# Fitting a nanobody to a charged helical surface

How does a binder grip a surface where small side chains and aromatic rings lie among charges? Covering nonpolar atoms is generally favorable, but polar groups that lose their water need new partners. That is the problem posed by this largely helical site on a bacterial alpha-D-phosphohexomutase C-terminal domain-containing protein.

Target sequence: MPCADREKFSIVSALVEHFRERYEVIDVDGARVLFEEGWGLVRASNTQPVLVARCEARTKEGLDRICGIMKEALRKFPEVGDFEWEF

Starting nanobody: EVQLVESGGGVVQPGGSLRLSCAASGSISGALVAAWYRQAPGKQRELVALITSGGSTMSADSVKGRFTISRVNAKDTVYLQMNSLRPEDTALYYCYMNYRYGDESYRYWGQGTLVTVSS

One target helix presents Glu7, Phe9, Ser10, Ser13, Ala14, Glu17, His18 and Glu21, while Lys76, Phe77 and Glu79 form a neighboring patch. The nanobody meets them with its three binding loops, CDR1, CDR2 and CDR3, and with part of its framework.

All structures and binding outcomes here are computer predictions, not measurements. Each mutant is made from the baseline, the best design so far, and compared with it. Mutations carry forward only when a mutant becomes the new baseline.

## 1. V33Q/S56T

What happens with a longer, polar side chain at CDR1 position 33 and an extra methyl group at CDR2 position 56?

Prediction: The calculation strongly disfavors the pair and finds no reliable pose. In the baseline, binder Val33 rests against target Ser13 and Ala14, while binder Ser56 touches target Phe77 and hydrogen-bonds to Glu79. Glutamine may fit poorly so close to the helix, though the two mutations are not separated here.

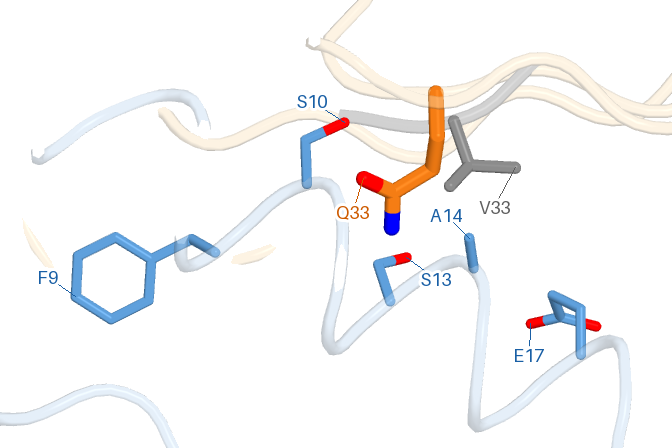
V33Q placed on the baseline pose near target Ser13 and Ala14, with the old side chain gray, the new one orange and target residues blue. In every panel, a dashed line is a polar contact in that particular model; the discussion ignores those that don't recur across predictions.

## 2. M58I/N98V

How do branched hydrocarbons fare in place of a CDR2 methionine and a CDR3 asparagine?

Prediction: This mutant is predicted to bind more tightly and becomes the baseline. Like methionine, binder Ile58 lies against target His18, Lys76 and Phe77. Binder Val98 gives up asparagine's hydrogen bond to target Ser13 and only grazes Ser13 and Glu17. A stiffer side chain at 58 may help, but the contacts offer no clear explanation.

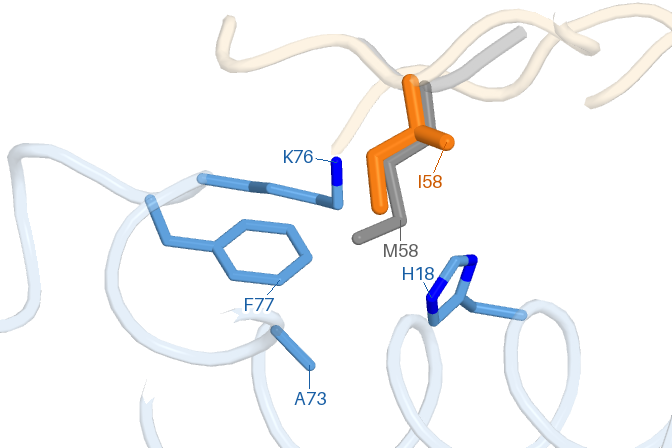
M58I beside target His18, Lys76 and Phe77.

## 3. G54R/T57Q

What follows when CDR2 takes on two long side chains, arginine and glutamine?

Prediction: Much weaker binding is expected, with no dependable placement of the nanobody. Binder Gly54 only brushes target Glu79 in the baseline, and binder Thr57 has no lasting contact. Glycine allows backbone shapes that other residues resist, so the cost may lie in loop geometry or in crowding.

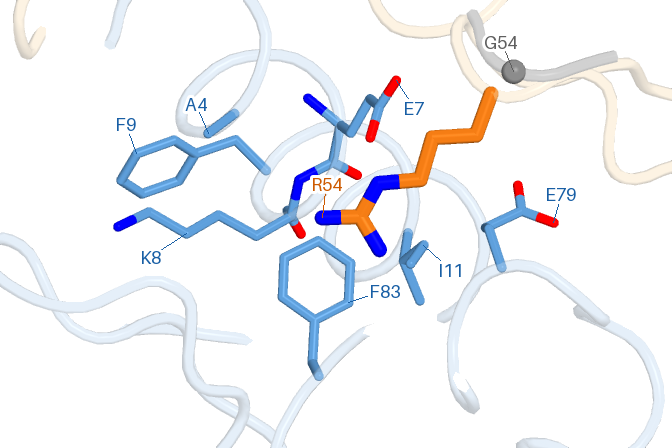
G54R placed on the baseline pose near target Glu7, Ile11 and Glu79.

## 4. G30E/L32D/L50I

What is the effect of two acids in CDR1, together with isoleucine for leucine in CDR2?

Prediction: The combination is disfavored by the calculation. Binder Leu32 covers target Phe9, Ser10 and Ser13. Aspartate keeps the Ser10 contacts, hydrogen-bonds to Ser13 and forms a salt bridge with Arg6, but leaves Phe9. Binder Glu30 adds a backbone hydrogen bond with target Arg6, and binder Ile50 reaches target Glu17 and His18 as well as Ala14. The new polar bonds may not repay the lost nonpolar cover and the cost of dehydrating acids.

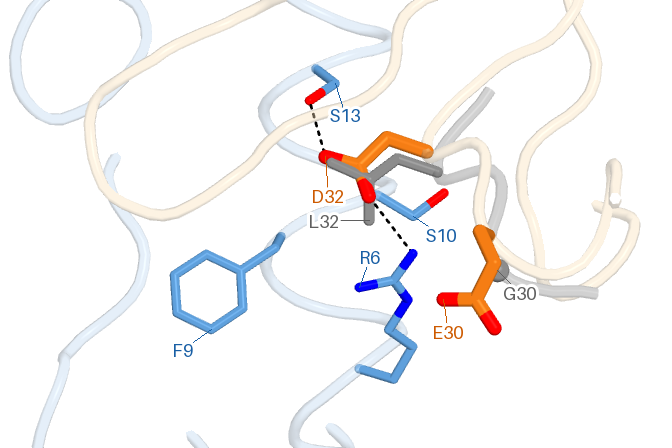
L32D and G30E with target Arg6, Phe9, Ser10 and Ser13.

## 5. L50I/S53N/T57I

Suppose L50I comes instead with asparagine at 53 and isoleucine at 57, all in CDR2?

Prediction: Modelled binding is weaker. Binder Ile50 again extends from target Ala14 to Glu17 and His18, while position 57 stays out of steady contact. Binder Asn53 retains the backbone hydrogen bond with target Ser10 but loses the one made by serine's side chain. Either that loss or the altered branching at 50 could matter.

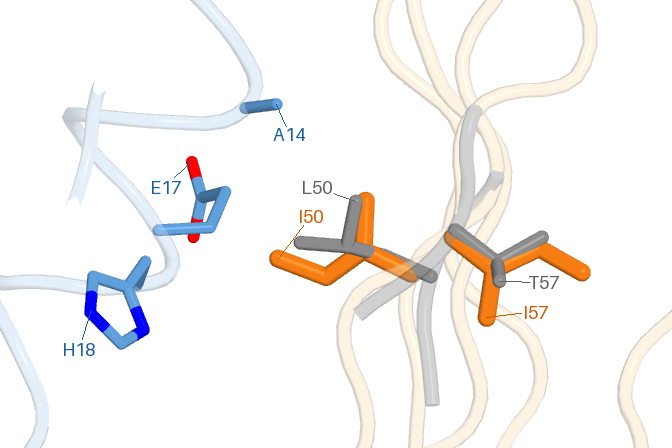
L50I and T57I, shown with target Ala14, Glu17 and His18.

## 6. L32P/R100I

How does the design respond to proline in CDR1 and isoleucine in place of a CDR3 arginine?

Prediction: It is heavily disfavored by the calculation, and its pose becomes uncertain. Binder Leu32 and Arg100 both lean on target Phe9 in the baseline, and Leu32 also shares a backbone hydrogen bond with target Ser10. Proline restricts the backbone and lacks an amide hydrogen, so it could disturb this arrangement just as the ring's other partner is shortened.

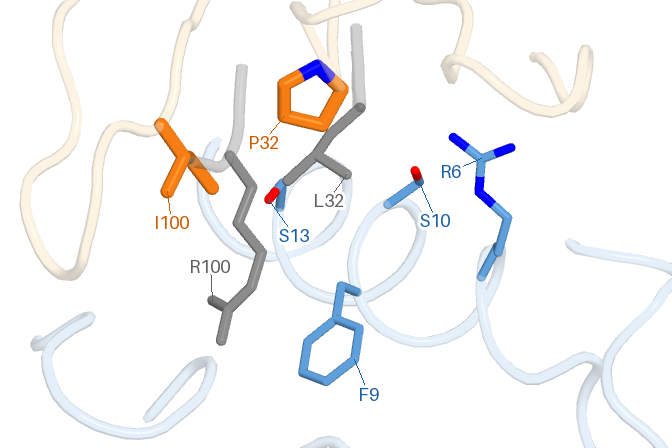
L32P and R100I with target Arg6, Phe9, Ser10 and Ser13.

## 7. V98G/R107K

In CDR3, what comes of removing one side chain and exchanging arginine for lysine?

Prediction: The mutant is predicted to bind far more weakly. Binder Arg107 forms salt bridges with target Glu17 and Asp27, whereas lysine keeps only Asp27 and remains near the like-charged target Arg20. Binder Gly98 loses valine's light touch on the helix. Arginine's broad charged group may span the acids better, and glycine may loosen the loop.

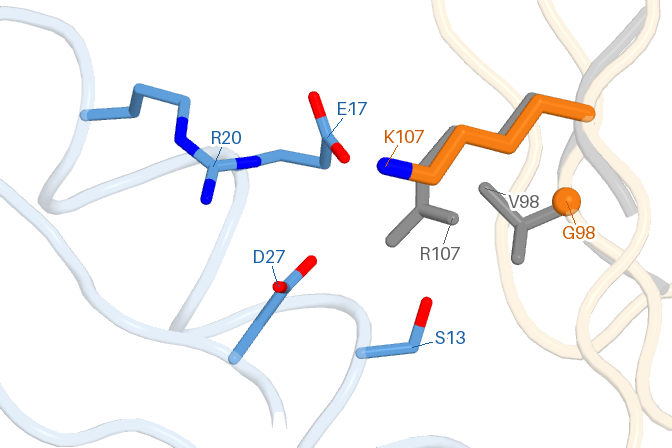
R107K and V98G with target Ser13, Glu17, Arg20 and Asp27.

## 8. S53E/T57Y

What do an acid at 53 and an aromatic ring at 57 do for CDR2?

Prediction: The calculation disfavors them. Binder Glu53 keeps the backbone hydrogen bond with target Ser10 but not the side-chain one, and binder Tyr57 finds no stable partner. Binder Leu50 gains contact with target His18, yet this does not compensate. An acid near target Glu7 may also be unwelcome.

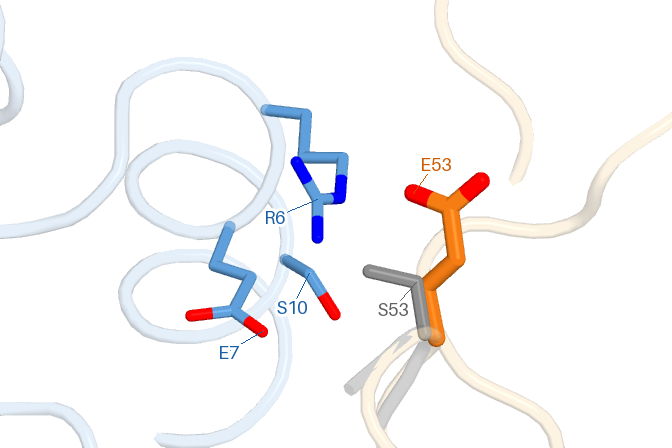
S53E near target Arg6, Glu7 and Ser10.

## 9. S56Q/Y96N

What if amides replace a serine in CDR2 and a tyrosine in CDR3?

Prediction: Computed binding is much weaker, and no convincing complex emerges. In the baseline, binder Ser56 contacts target Phe77 and Glu79, while binder Tyr96 both lies against target Glu17 and hydrogen-bonds to it. Amides can make hydrogen bonds too, but lengthening one side chain and shortening the other probably misplaces them.

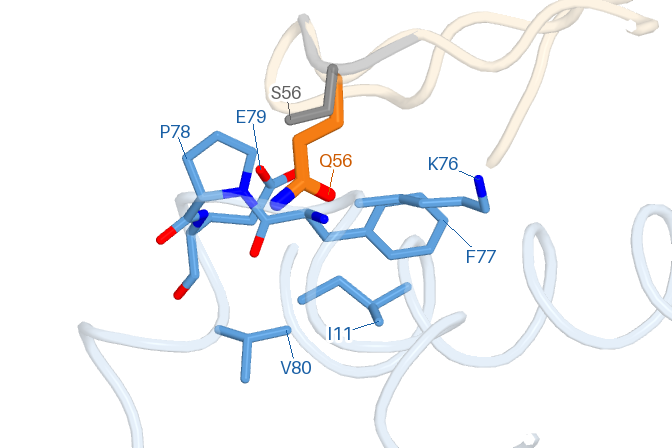
S56Q placed on the baseline pose near target Phe77, Pro78 and Glu79.

## 10. G30M/S56T/Y96F

And if those positions become threonine and phenylalanine, with methionine added in CDR1?

Prediction: Predicted binding is about the same, so the baseline stays. Binder Thr56 and Phe96 lose their hydrogen bonds to target Glu79 and Glu17 but still rest on Phe77 and Glu17, respectively. Binder Met30 makes no persistent contact. Shape may therefore count for more than these bonds. The tolerance of S56T here also points toward V33Q as the difficulty in mutant 1.

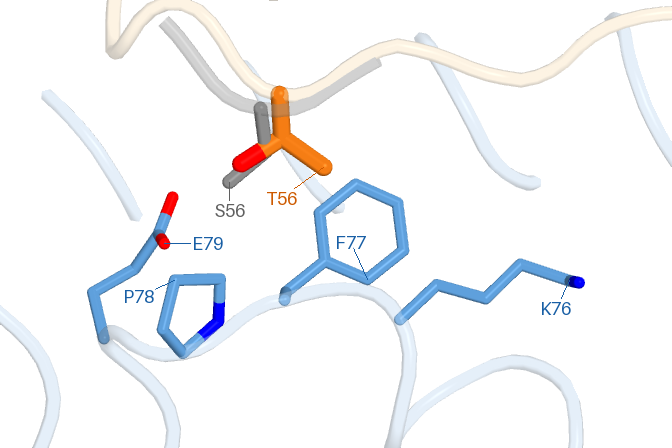
S56T beside target Lys76, Phe77, Pro78 and Glu79.

## 11. S53R/I58N

How does CDR2 fare with a positive charge at 53 and a small amide at 58?

Prediction: This pair is strongly disfavored by the calculation, leaving no trustworthy pose. It removes the hydroxyl that binder Ser53 offers target Ser10, along with the hydrocarbon that binder Ile58 sets against target His18, Lys76 and Phe77. Asparagine may suit that patch poorly, and arginine could be repelled by target Arg6.

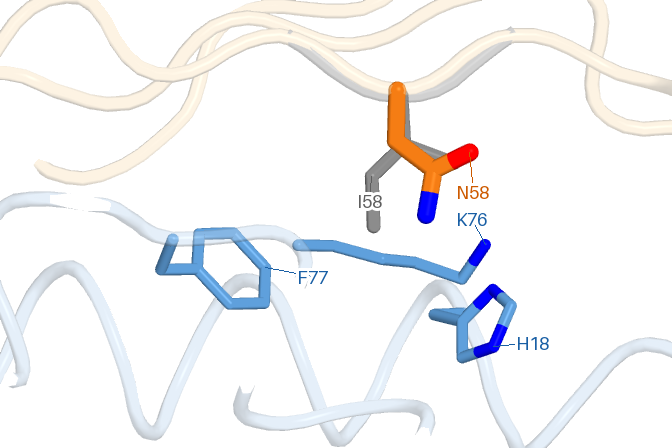
I58N placed on the baseline pose beside target His18, Lys76 and Phe77.

## 12. S53L/R100Y

What results from leucine at CDR2 position 53 and tyrosine at CDR3 position 100?

Prediction: The nanobody is expected to bind far more weakly, and its position on the target is unresolved. Binder Ser53 hydrogen-bonds to target Ser10 in the baseline, and binder Arg100 lies against target Phe9. Tyrosine could in principle pack against that ring too, but without a reliable structure the cause remains open.

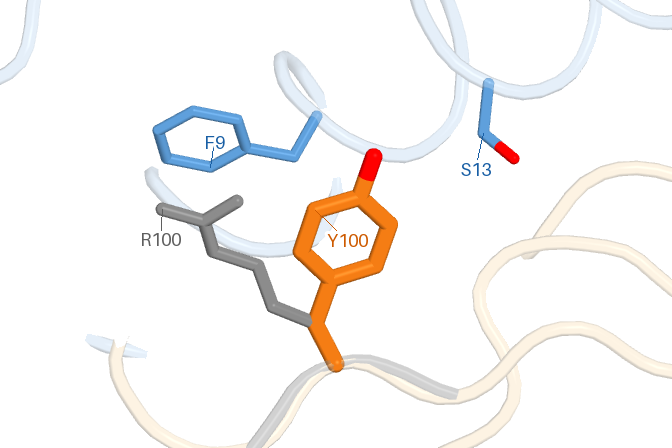
R100Y placed on the baseline pose near target Phe9 and Ser13.

## 13. L50D/I58D

What happens when two CDR2 hydrocarbons both become aspartate?

Prediction: Predicted binding weakens sharply, with no well-defined complex. In the baseline, binder Leu50 covers target Ala14, and binder Ile58 meets target His18, Lys76 and Phe77. Although lysine could pair with an acid, burying carboxylates against a methyl group and a phenyl ring is probably costly, especially with target Glu17 nearby.

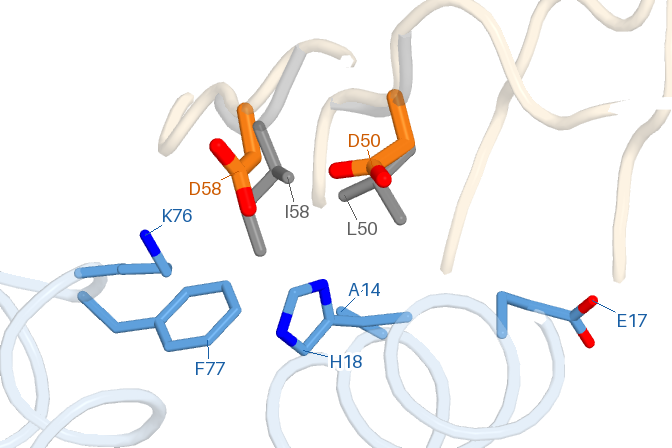
I58D and L50D placed on the baseline pose with target Ala14, Glu17, His18, Lys76 and Phe77.

## 14. S53F/S105N

How do phenylalanine in CDR2 and asparagine in CDR3 compare with the serines they replace?

Prediction: The calculation favors this mutant, which becomes the baseline. Binder Phe53 gives up the side-chain hydrogen bond to target Ser10, keeps the backbone one, and lays its ring against target Arg6 and Glu7. Charged residues have hydrocarbon stems that a flat ring can cover. Binder Arg100 also gains contact with target Met1. Since binder Asn105 has no steady partner, Phe53 is the likelier contributor, though it is not tested alone.

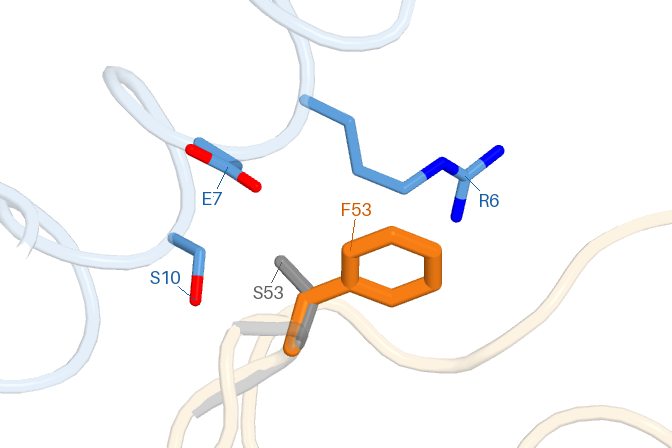
S53F with target Arg6, Glu7 and Ser10.

## 15. F53Y/S56D

What follows from adding a hydroxyl to that ring and an acid at CDR2 position 56?

Prediction: Much weaker binding is predicted. Binder Tyr53 holds on to target Arg6 and Ser10 but leaves Glu7. Binder Asp56 still touches target Phe77, but sets a negative charge beside Glu79 where serine made a hydrogen bond. Binder Thr52 loses its bond to Glu79 as well, and binder Leu32 and Arg100 part from target Arg6 and Met1, respectively. Repulsion plausibly contributes, though tyrosine may share the responsibility.

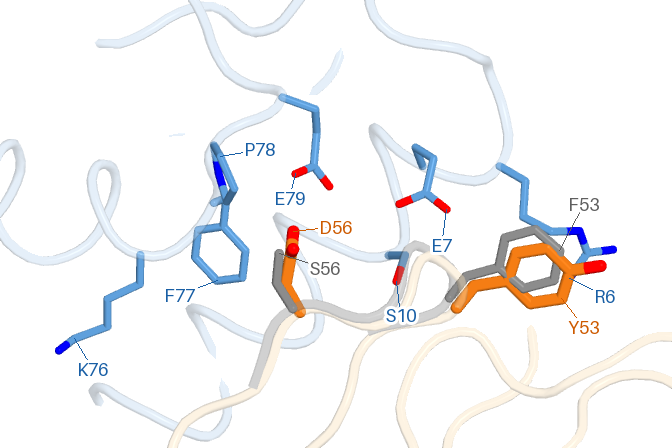
S56D and F53Y with target Arg6, Glu7, Ser10, Phe77 and Glu79.

## 16. L50I/F53P

Where does proline at 53, paired with isoleucine at 50, leave the design?

Prediction: It is strongly disfavored by the calculation. Binder Pro53 touches target Ser10 but loses the backbone hydrogen bond and the ring's contacts with Arg6 and Glu7. Binder Leu32 and Arg100 again separate from target Arg6 and Met1, while binder Ile50 adds target His18. The losses suggest a looser hold on the start of the helix.

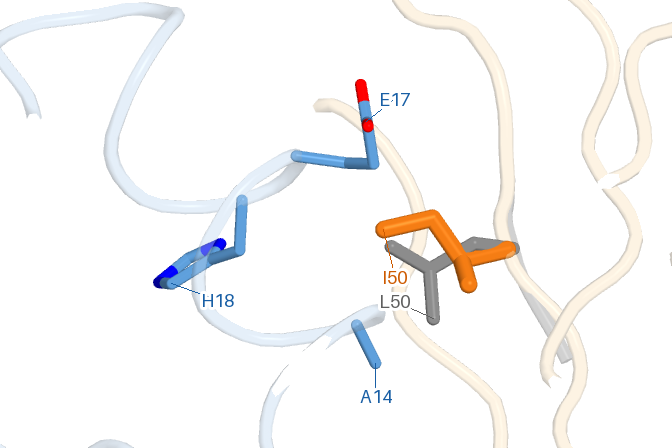
L50I beside target Ala14, Glu17 and His18.

## 17. S29A/T57I/G102D

What does one mutation in each loop do, with alanine in CDR1, isoleucine in CDR2 and aspartate in CDR3?

Prediction: The mutant is modelled as binding far more weakly. Binder position 29 skims target Arg6 before and after, and binder positions 57 and 102 have no regular contact, so local interactions do not explain the result. The pose shifts, however, and binder Arg100 loses target Met1. Replacing glycine may reshape CDR3.

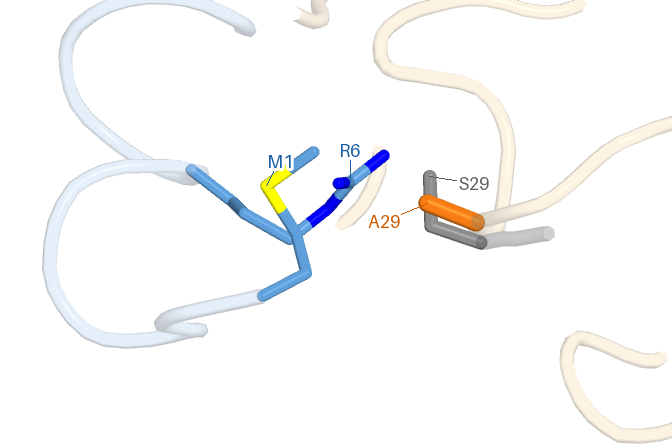
S29A near target Met1 and Arg6.

## 18. S29A/A34L/I58V

Suppose S29A comes with a larger hydrocarbon at CDR1 position 34 and a smaller one at CDR2 position 58?

Prediction: Tighter binding is predicted, and all three mutations enter the baseline. Binder Val58 stays against target Lys76 and Phe77 but no longer reaches His18. Neither Ala29 nor Leu34 of the binder holds a steady contact with the target. The contacts do not account for the gain, which might come from packing within the nanobody.

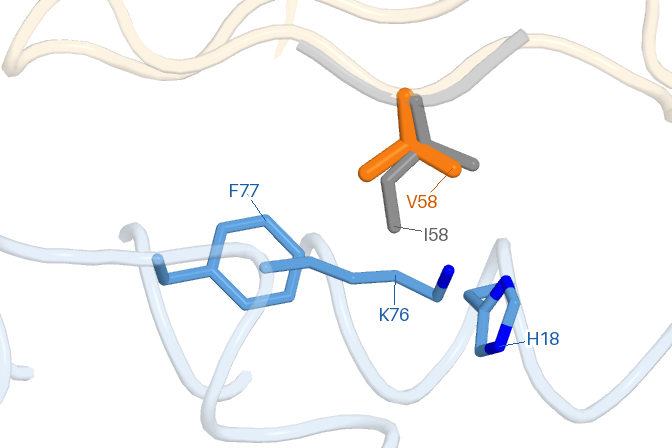
I58V with target His18, Lys76 and Phe77.

## 19. L50V/F53Y

What happens in CDR2 when leucine shortens to valine and phenylalanine becomes tyrosine?

Prediction: The calculation disfavors the pair by a wide margin. Binder Tyr53 preserves the ring's contacts with target Cys3, Arg6 and Glu7, and the backbone bond with Ser10. Binder Val50 scarcely reaches target Ala14, which leucine covers. Lost reach is the visible change, but both mutants carrying Tyr53 fare poorly, so its hydroxyl may have a cost too.

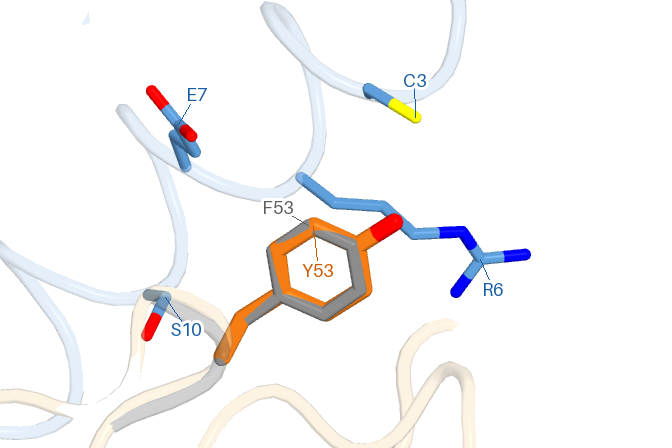
F53Y with target Cys3, Arg6, Glu7 and Ser10.

## What this target wants from a binder

The best design is mutant 18, which differs from the start by S29A/A34L/S53F/M58V/N98V/S105N. It is predicted to bind far more tightly than the starting nanobody, and its interface is modelled with confidence.

Final sequence: EVQLVESGGGVVQPGGSLRLSCAASGSIAGALVLAWYRQAPGKQRELVALITFGGSTVSADSVKGRFTISRVNAKDTVYLQMNSLRPEDTALYYCYMVYRYGDENYRYWGQGTLVTVSS

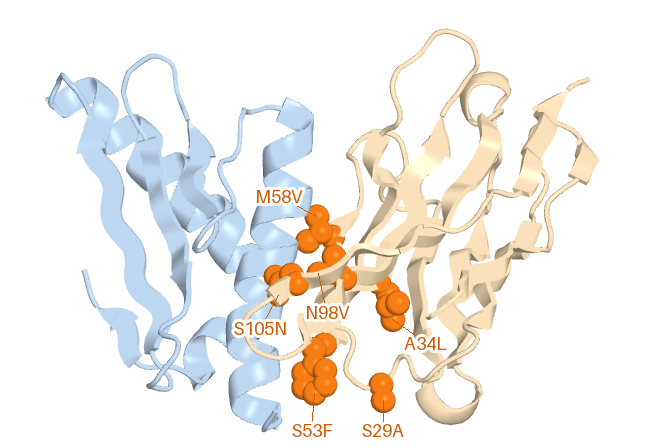
The final complex, with the target pale blue, the binder pale orange and side chains that differ from the start as orange spheres.

The predictions favor closely fitted nonpolar side chains along the helix. Binder Leu32 covers target Arg6, Phe9, Ser10 and Ser13, binder Val33 and Leu50 meet target Ala14, and binder Phe53 lies across target Cys3, Arg6 and Glu7. Positions 32 and 53 also keep backbone hydrogen bonds with target Ser10. At the target's Lys76 and Phe77 patch, the favored binder has valine or isoleucine at 58 and a small neutral residue at 56.

Around the charges, the favored designs retain binder Arg107 for target Asp27, binder Arg100 against target Met1 and Phe9, and an aromatic ring at binder position 96 against target Glu17, where the hydroxyl appears dispensable. Framework Tyr37 and Leu47 bond to target Glu17 and Glu21, respectively, though neither is varied.

Because mutations always come in groups, advice on single positions is an inference. With that caution, the predictions argue against acids at binder positions 32, 50, 53, 56 and 58, proline at 32 or 53, and replacing the loop glycines at 54 and 102. They also argue against assuming that close relatives are interchangeable: every mutant containing L50I, L50V, F53Y or R107K is disfavored.